Q: How does the starting design, an 87-residue minibinder, sit on its target, a Helicobacter protein of the Sua5/YciO/YrdC/YwlC family?

Target: MALVYLVQSDTTIGLLSKDSEKLNALKGRPKNQSVLIESADFSTLKSLVRAPNAFKNLIRRSAKTTFIYPNSKAVRVIRGRHGDFLNRFKTLYSTSANLTQCAYDKEIASNLADVIVSDERGLFESSSSKIFRLYKDKKVRIR

Starting binder: QPNFIPKDTGDSLTMYILTENGWLIFEVKREKMKDFRKEWNEILELNKKYSKLLKEASEEEREKIEKEMSKEFSKVFDKIVELFLSQ

The predicted pose of the binder on its target:
Amino acid sequence: MALVYLVQSDTTIGLLSKDSEKLNALKGRPKNQSVLIESADFSTLKSLVRAPNAFKNLIRRSAKTTFIYPNSKAVRVIRGRHGDFLNRFKTLYSTSANLTQCAYDKEIASNLADVIVSDERGLFESSSSKIFRLYKDKKVRIR
Amino acid sequence: QPNFIPKDTGDSLTMYILTENGWLIFEVKREKMKDFRKEWNEILELNKKYSKLLKEASEEEREKIEKEMSKEFSKVFDKIVELFLSQ
Repeated sequence: MALVYLVQSDTTIGLLSKDSEKLNALKGRPKNQSVLIESADFSTLKSLVRAPNAFKNLIRRSAKTTFIYPNSKAVRVIRGRHGDFLNRFKTLYSTSANLTQCAYDKEIASNLADVIVSDERGLFESSSSKIFRLYKDKKVRIR
Repeated sequence: QPNFIPKDTGDSLTMYILTENGWLIFEVKREKMKDFRKEWNEILELNKKYSKLLKEASEEEREKIEKEMSKEFSKVFDKIVELFLSQ
């Protein structure tokens, strides 16, 4: 059974797991609801989606940005310190560390996770990612 | 310095893992430690063994002992990481 990690993502404090159904259950969502995928690098991204040629440079240069690809997967390629954790897994499903419609609460979030992962920065709520939907030749801002 | 430091706080197992960019701190809940108890006990036994060896070592022996210690701890650490990835 997959573990749930509470960890500082590149954007904000998140709940991460290999098991998307477990994350959905913790959030009170349908088990088969689509969940963001965090990808350790661009090479790993290419195993998950076919990135449109028009946007490959944008994807490689973007930070703190989620793209929804033509195959409907929502993926963020991780930059910076969070990669030290994520690199061992290559991918993890990811969601914000708050209960649905609630503000982040450290004690509540800690109780949802099996493992707490931190570093000298600590664990804190921060800004969410930008989100774009990508088509073959078109980019649409979602958030 | 060792790149892996285990610590048992009673309610959880805390592991400090050195990376290129600094320390990562893993705190595993005590309930989940049942899945790692064997591996954790191996680490504690290795720590006792090498603490004694290093305390008794001459300066000339120290480097060899630290190399052996690093190899032994690395084997157990790889098991723990494998269990994390399988969980």

A: All structures and outcomes here are computed, with no affinity measurements behind them. The binder's second strand pairs with the target's backbone, its Ile25, Glu27 and Lys29 hydrogen-bonding to target Ser118, Ile116 and Asp114. Binder Leu24, Phe26 and Val28 cover a hydrophobic patch of target Phe85, Val115 and Val117. The binder's second helix meets target Arg88, and its tail reaches the target's N-terminus.

Q: What does the candidate E27K/Q87I do?

A: It is predicted to be neutral. Binder Lys27 stops packing against target Ile116 but keeps their backbone bond, which needs no particular charge. Binder Ile87 trades a backbone bond to target Ala2 for packing against Met1 and Ala2.

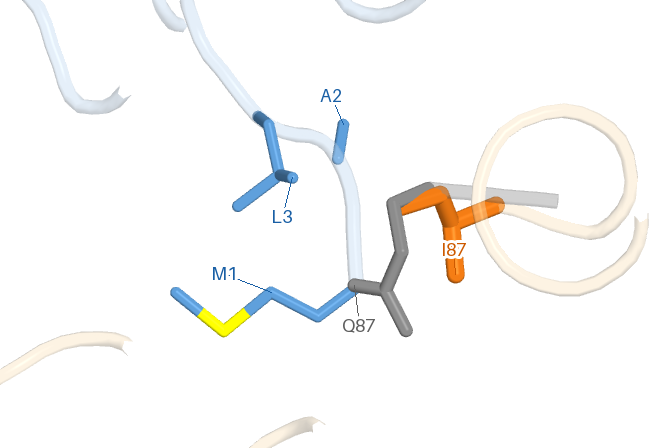
Q87I near target Met1, Ala2 and Leu3, with the old binder laid onto the new pose (old side chain gray, new orange, target residues blue). Each close-up shows one of several predicted models, with close polar atoms joined by dashes; some don't hold up in repeat predictions, and the text doesn't count them.

Q: And F26A/K29Q?

A: The pair is predicted to be tolerated. Binder Ala26 gives up the ring's packing against target Phe85, Val115 and Val117. Binder Gln29 loses lysine's bonds to target Ser110, Asn111 and Ala113, but holds Asp114 and reaches Ile116. The contacts don't explain why these losses cost so little.

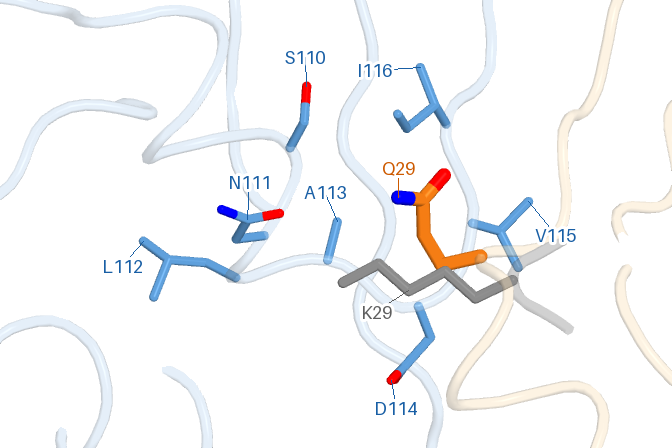
K29Q beside the target stretch from Ser110 to Ile116.

Q: How does W23M/F26Y/V28P fare?

A: It matches the start in silico. Binder Tyr26 covers the same patch as phenylalanine, as suits a similar ring. Binder Met23 loses a backbone bond to target Arg81, and binder Pro28 only grazes target Val115.

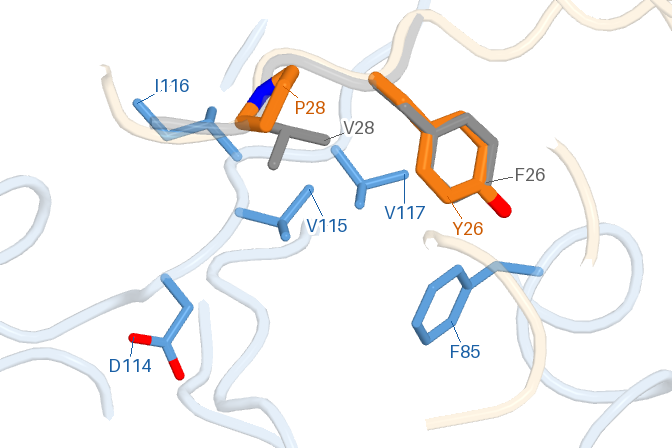
F26Y/V28P with target Phe85, Val115 and Val117.

Q: What about I25L/F84V?

A: These swaps are predicted to be neutral. Binder Leu25 retains the backbone bond to target Ser118. The smaller binder Val84 leaves target Leu3 but gains a backbone hydrogen bond to Tyr5, perhaps an even trade.

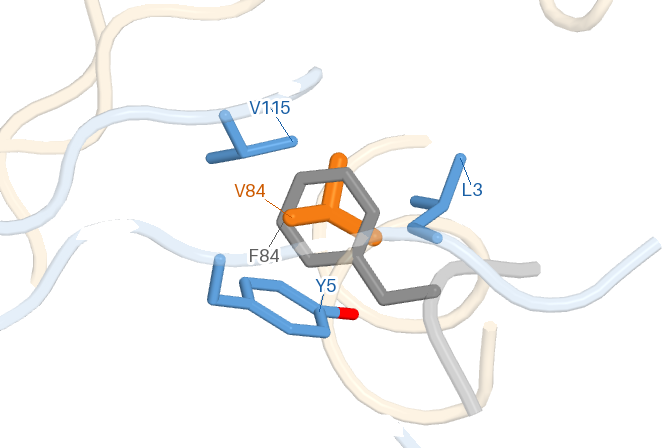
F84V with target Leu3, Tyr5 and Val115.

Q: What happens with I25V/V28F?

A: This candidate is predicted to boost binding and becomes the current lead. Binder Val28 touched only target Val115, whereas Phe28 also reaches Leu3. Binder Val25 still pairs with target Ser118. A larger ring bridging hydrophobic residues is a plausible reason, though neither swap appears alone.

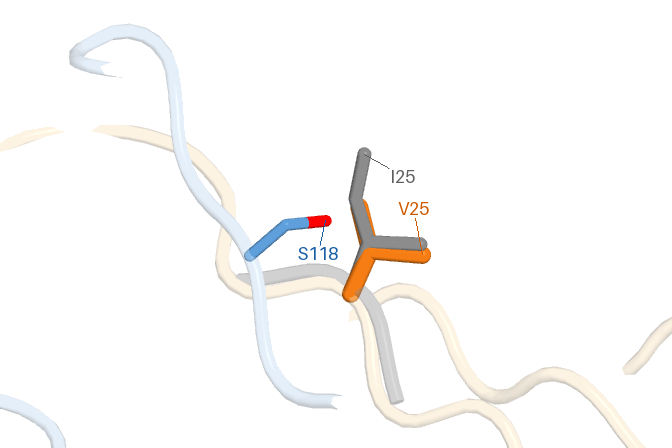
I25V opposite target Ser118.

Q: On that lead, what does V25K/L85M do?

A: It is predicted to be tolerated, with no gain. Binder Lys25 keeps the backbone bond to target Ser118 despite its charge. Binder Leu85, which rests against target Lys18 in this lead, gives way to a methionine against target Phe89.

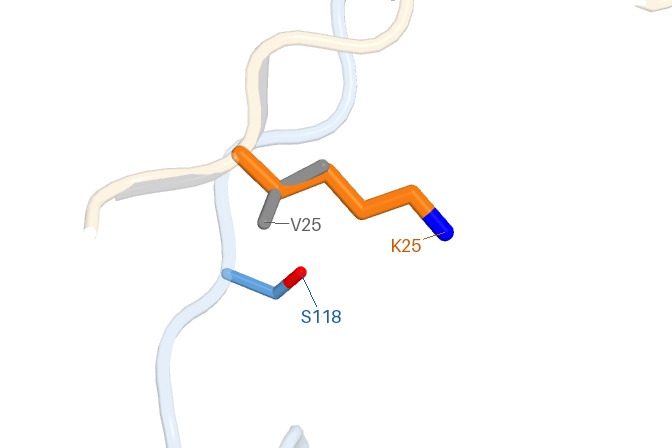
V25K opposite target Ser118.

Q: And D78E/F84I?

A: It performs much like the current lead in silico. Both swaps conserve the chemistry: binder Glu78 keeps the salt bridge to target Arg88, while binder Ile84 stays against target Leu3 and adds Phe89.

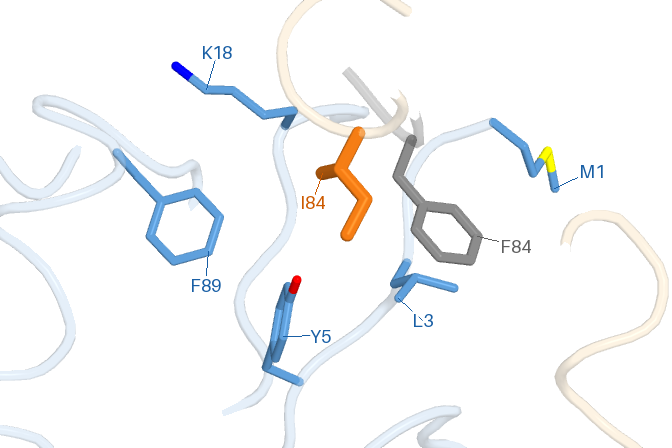
F84I with target residues including Leu3, Tyr5 and Phe89.

Q: What comes of L24G/L85A?

A: It is predicted to be severely damaging, and no reliable pose emerges. Binder Leu24 lay against target Asp84 and Phe85, and binder Leu85 against target Lys18. Glycine removes a side chain and tends to loosen strands, a likely cause, although the alanine may contribute.

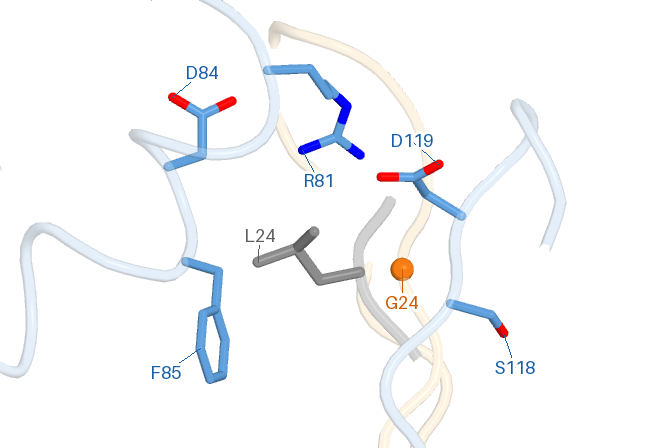
L24G with target residues including Arg81, Asp84 and Phe85.

Q: How about K29R/Q87L?

A: The pair is predicted to be neutral. Binder Arg29, still a long hydrogen-bond donor, keeps target Ser110 and Asp114 and exchanges Ala113 for Asn111. Binder Leu87 only brushes target Met1, where glutamine packed.

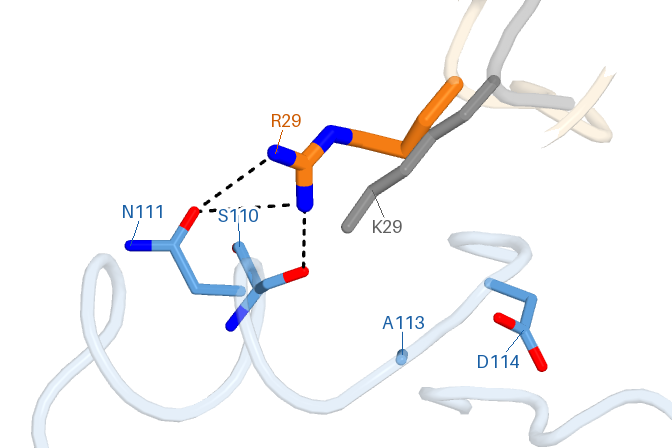
K29R with target Ser110, Asn111, Ala113 and Asp114.

Q: What does I5L/L85K do?

A: It is predicted to stabilize the complex greatly, and both swaps carry forward. Binder position 5 has no lasting target contact before or after, and Lys85 loses leucine's contact with target Lys18. Elsewhere, binder Ile17 gains target Arg88, and binder Glu27 and Lys29 gain target Ile116. Lysine may suit an exposed site better, but the contacts don't explain so large a gain.

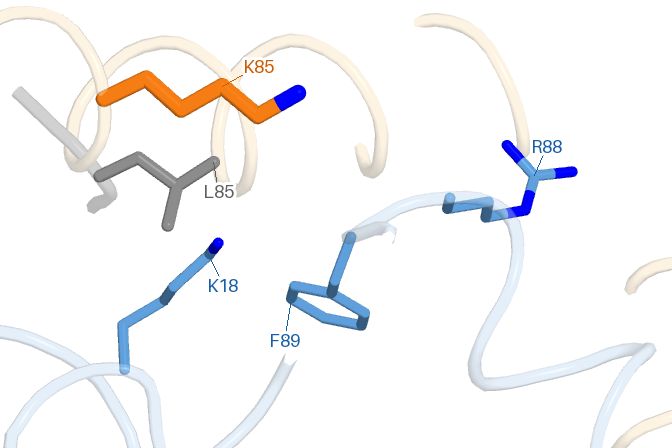
L85K with target Lys18, Arg88 and Phe89.

Q: And K32Q/I80L?

A: These are predicted to be tolerated, leaving the lead unchanged. Binder Gln32 stays against target Asp114 but drops lysine's bond to the Asn111 backbone. Either side chain at binder position 80 merely skims target Leu3 and Tyr5.

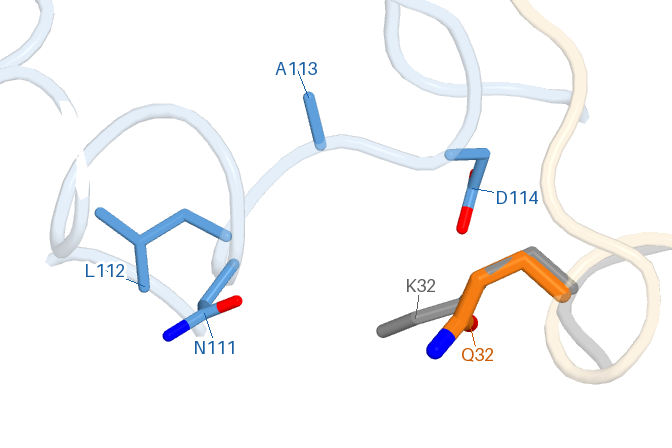
K32Q beside target Asn111 through Asp114.

Q: How does V25Q/F77W/V81W fare?

A: It underperforms badly in silico. Binder Phe77 packed against target Tyr5, Arg88 and Phe89, but Trp77 finds no stable contact. Binder Trp81 retains target Arg88 and Phe89, and binder Gln25 retains target Ser118. The tryptophans may be too bulky together for this helix face.

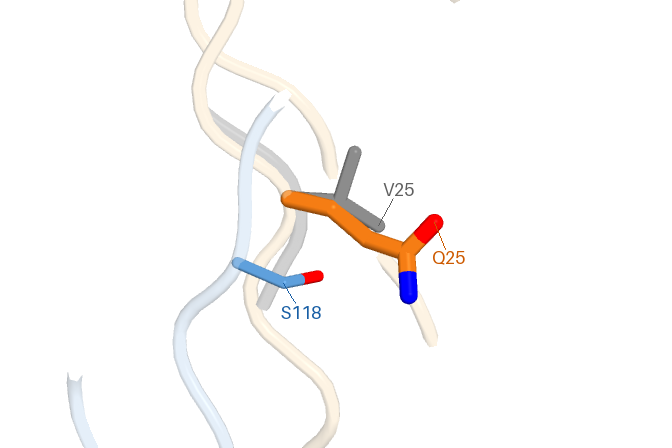
V25Q opposite target Ser118.

Q: And V25S/F77E/V81A, at the same positions?

A: This set is predicted to be beneficial and becomes the current lead. Binder Glu77 leaves target Arg88 and Phe89 but hydrogen-bonds to Tyr5, whose hydroxyl suits a carboxylate. Binder Ala81 keeps only target Phe89, and binder Ser25 preserves the strand pairing. Binder Phe36, Ile80 and Phe84 gain target Ala2, Leu3 and Asp19, respectively. Smaller side chains may let the helix settle closer, though no single swap can take the credit.

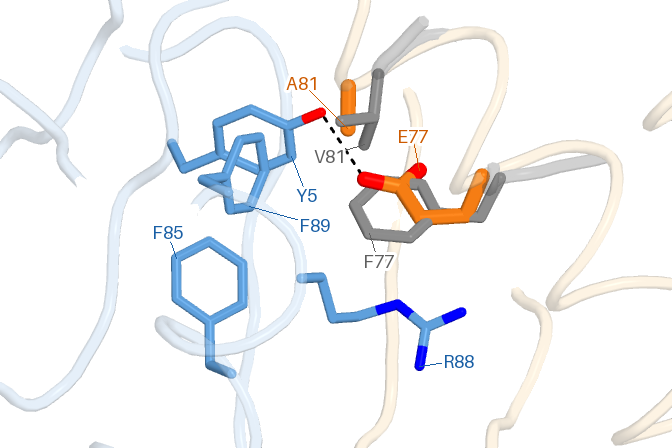
F77E/V81A with target Tyr5, Phe85, Arg88 and Phe89.

Q: What follows from S25N/Q87L?

A: It is predicted to diminish binding sharply. Binder Asn25 still pairs with target Ser118, but binder Leu87 loses target Met1, and binder Glu77 and Asp78 lose their bonds to target Tyr5 and Arg88. Q87L was tolerated alongside K29R, so asparagine's poor fit to strands may matter, though that was a different lead.

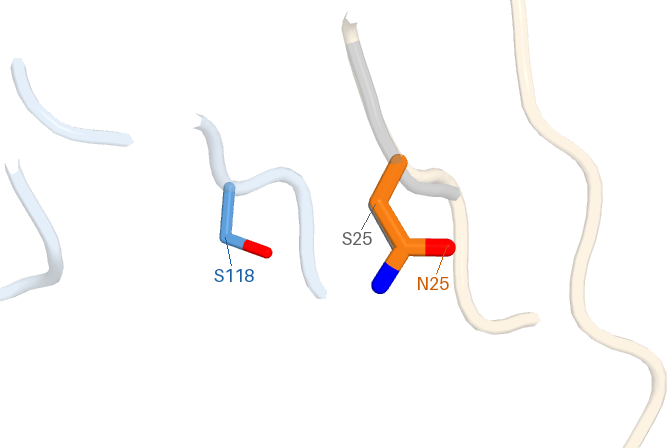
S25N opposite target Ser118.

Q: What about L24F/F84D?

A: Together they are predicted to be neutral. Binder Phe24 extends leucine's contact with target Phe85 to Arg81, Asp84, Val117 and Asp119. Binder Asp84 abandons the ring's packing against target Ala2, Lys18 and Asp19. Gain and loss may cancel.

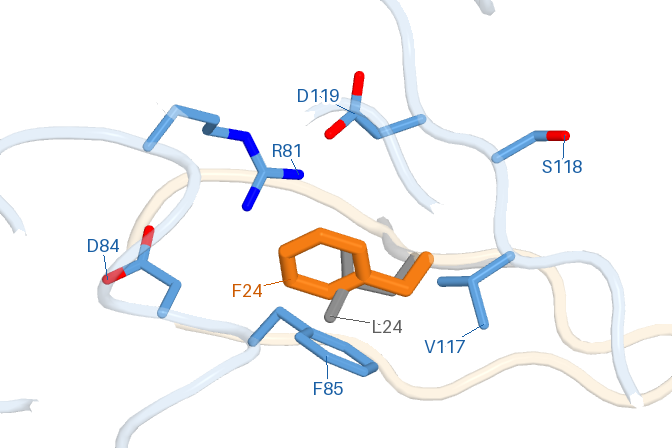
L24F with target residues including Arg81, Asp84, Phe85 and Val117.

Q: And I17M/F36H?

A: It comes out level with the current lead in silico. Binder Met17 lies against target Arg88 as isoleucine did. Binder His36 keeps a ring on target Leu3, trading Ala2 for packing and a hydrogen bond with Met1.

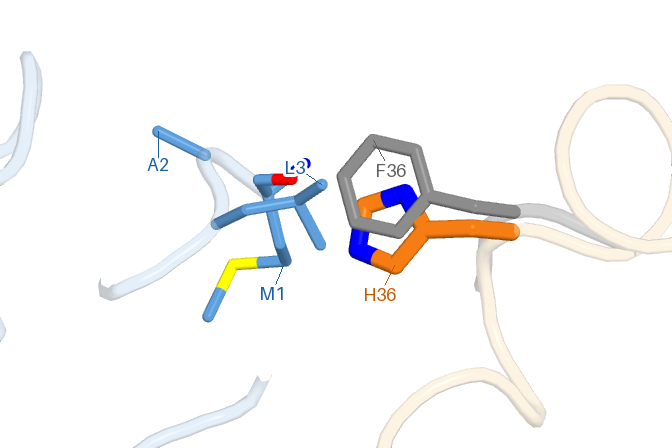
F36H with target Met1, Ala2 and Leu3.

Q: What does L24R/D78N do?

A: It is predicted to destabilize the complex severely, and the binder adopts another pose. Binder Arg24 loses target Phe85, and binder Asn78 loses the salt bridge to target Arg88. Putting a charge on a hydrophobic patch, removing one from an ion pair, or both could be responsible.

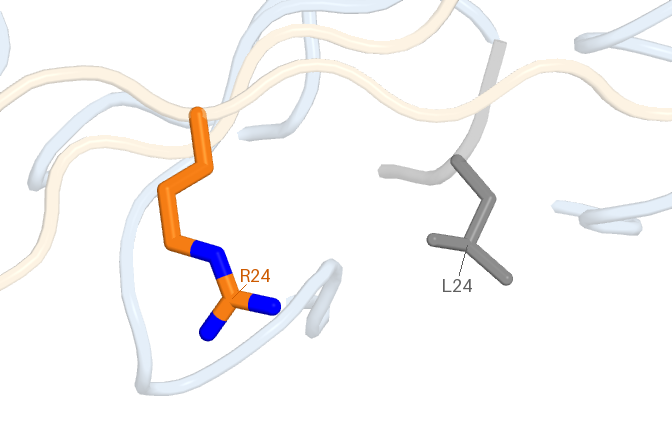
L24R with the old binder laid onto the new pose and no target residue near enough to draw.

Q: How does S25T/Q87R fare?

A: It is predicted to be highly deleterious. Binder Thr25 keeps the backbone bond to target Ser118, but binder Arg87 loses target Met1. The pose shifts, taking binder Lys32 off target Asn111 and Asp114. Threonine usually suits strands, so the lost tail contact may matter, but the swaps cannot be separated.

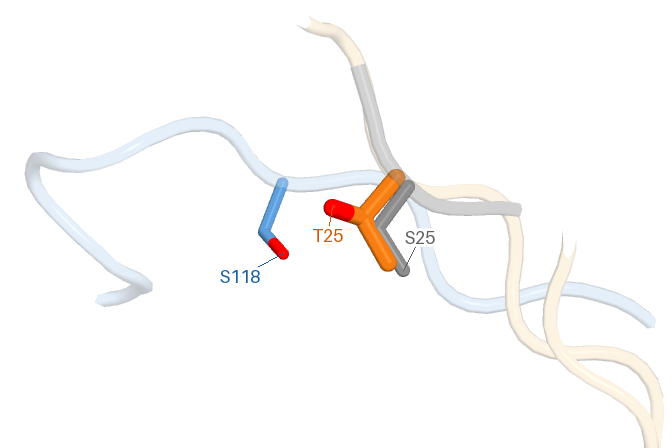
S25T opposite target Ser118.

Q: Which design is best overall?

A: The one carrying I5L/I25S/V28F/F77E/V81A/L85K, which far outperforms the start in silico and has a confidently predicted interface.

Final binder: QPNFLPKDTGDSLTMYILTENGWLSFEFKREKMKDFRKEWNEILELNKKYSKLLKEASEEEREKIEKEMSKEFSKVEDKIAELFKSQ

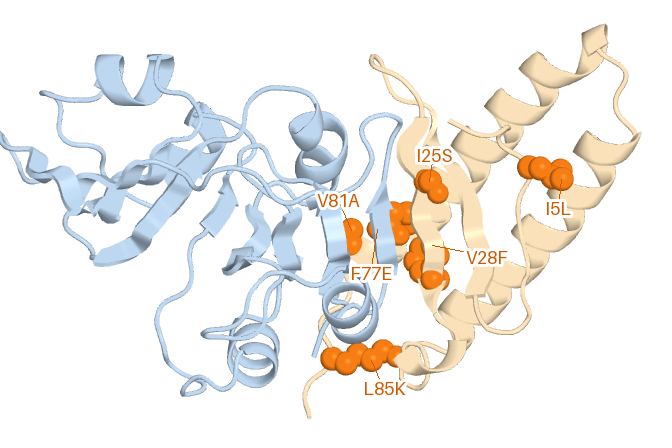
The final complex, with the target pale blue, the binder pale orange and side chains that differ from the start as orange spheres.

Q: What does this target want from a binder?

A: The predictions favor a strand whose positions 25, 27 and 29 pair with the backbone of target Ser118, Ile116 and Asp114. Side chains can vary there, although Gln, Asn and Thr at 25 appear only in much poorer candidates. Between them, the favored binder residues are hydrophobic: Leu or Phe at 24 against target Phe85, and Phe at 28 against target Val115. The ring at binder position 26 seems dispensable, at least in the starting design.

On the binder's helix, they favor Glu77 facing target Tyr5, an acid at 78 for target Arg88, and a small residue at 81 against target Phe89. In its tail, they favor Lys85 and Gln87, both meeting target Met1 in the final model. They argue against glycine or arginine at binder position 24, losing the charge at 78, paired tryptophans at 77 and 81, and replacing Gln87 in the final design. Each preference is inferred from swaps made in combination.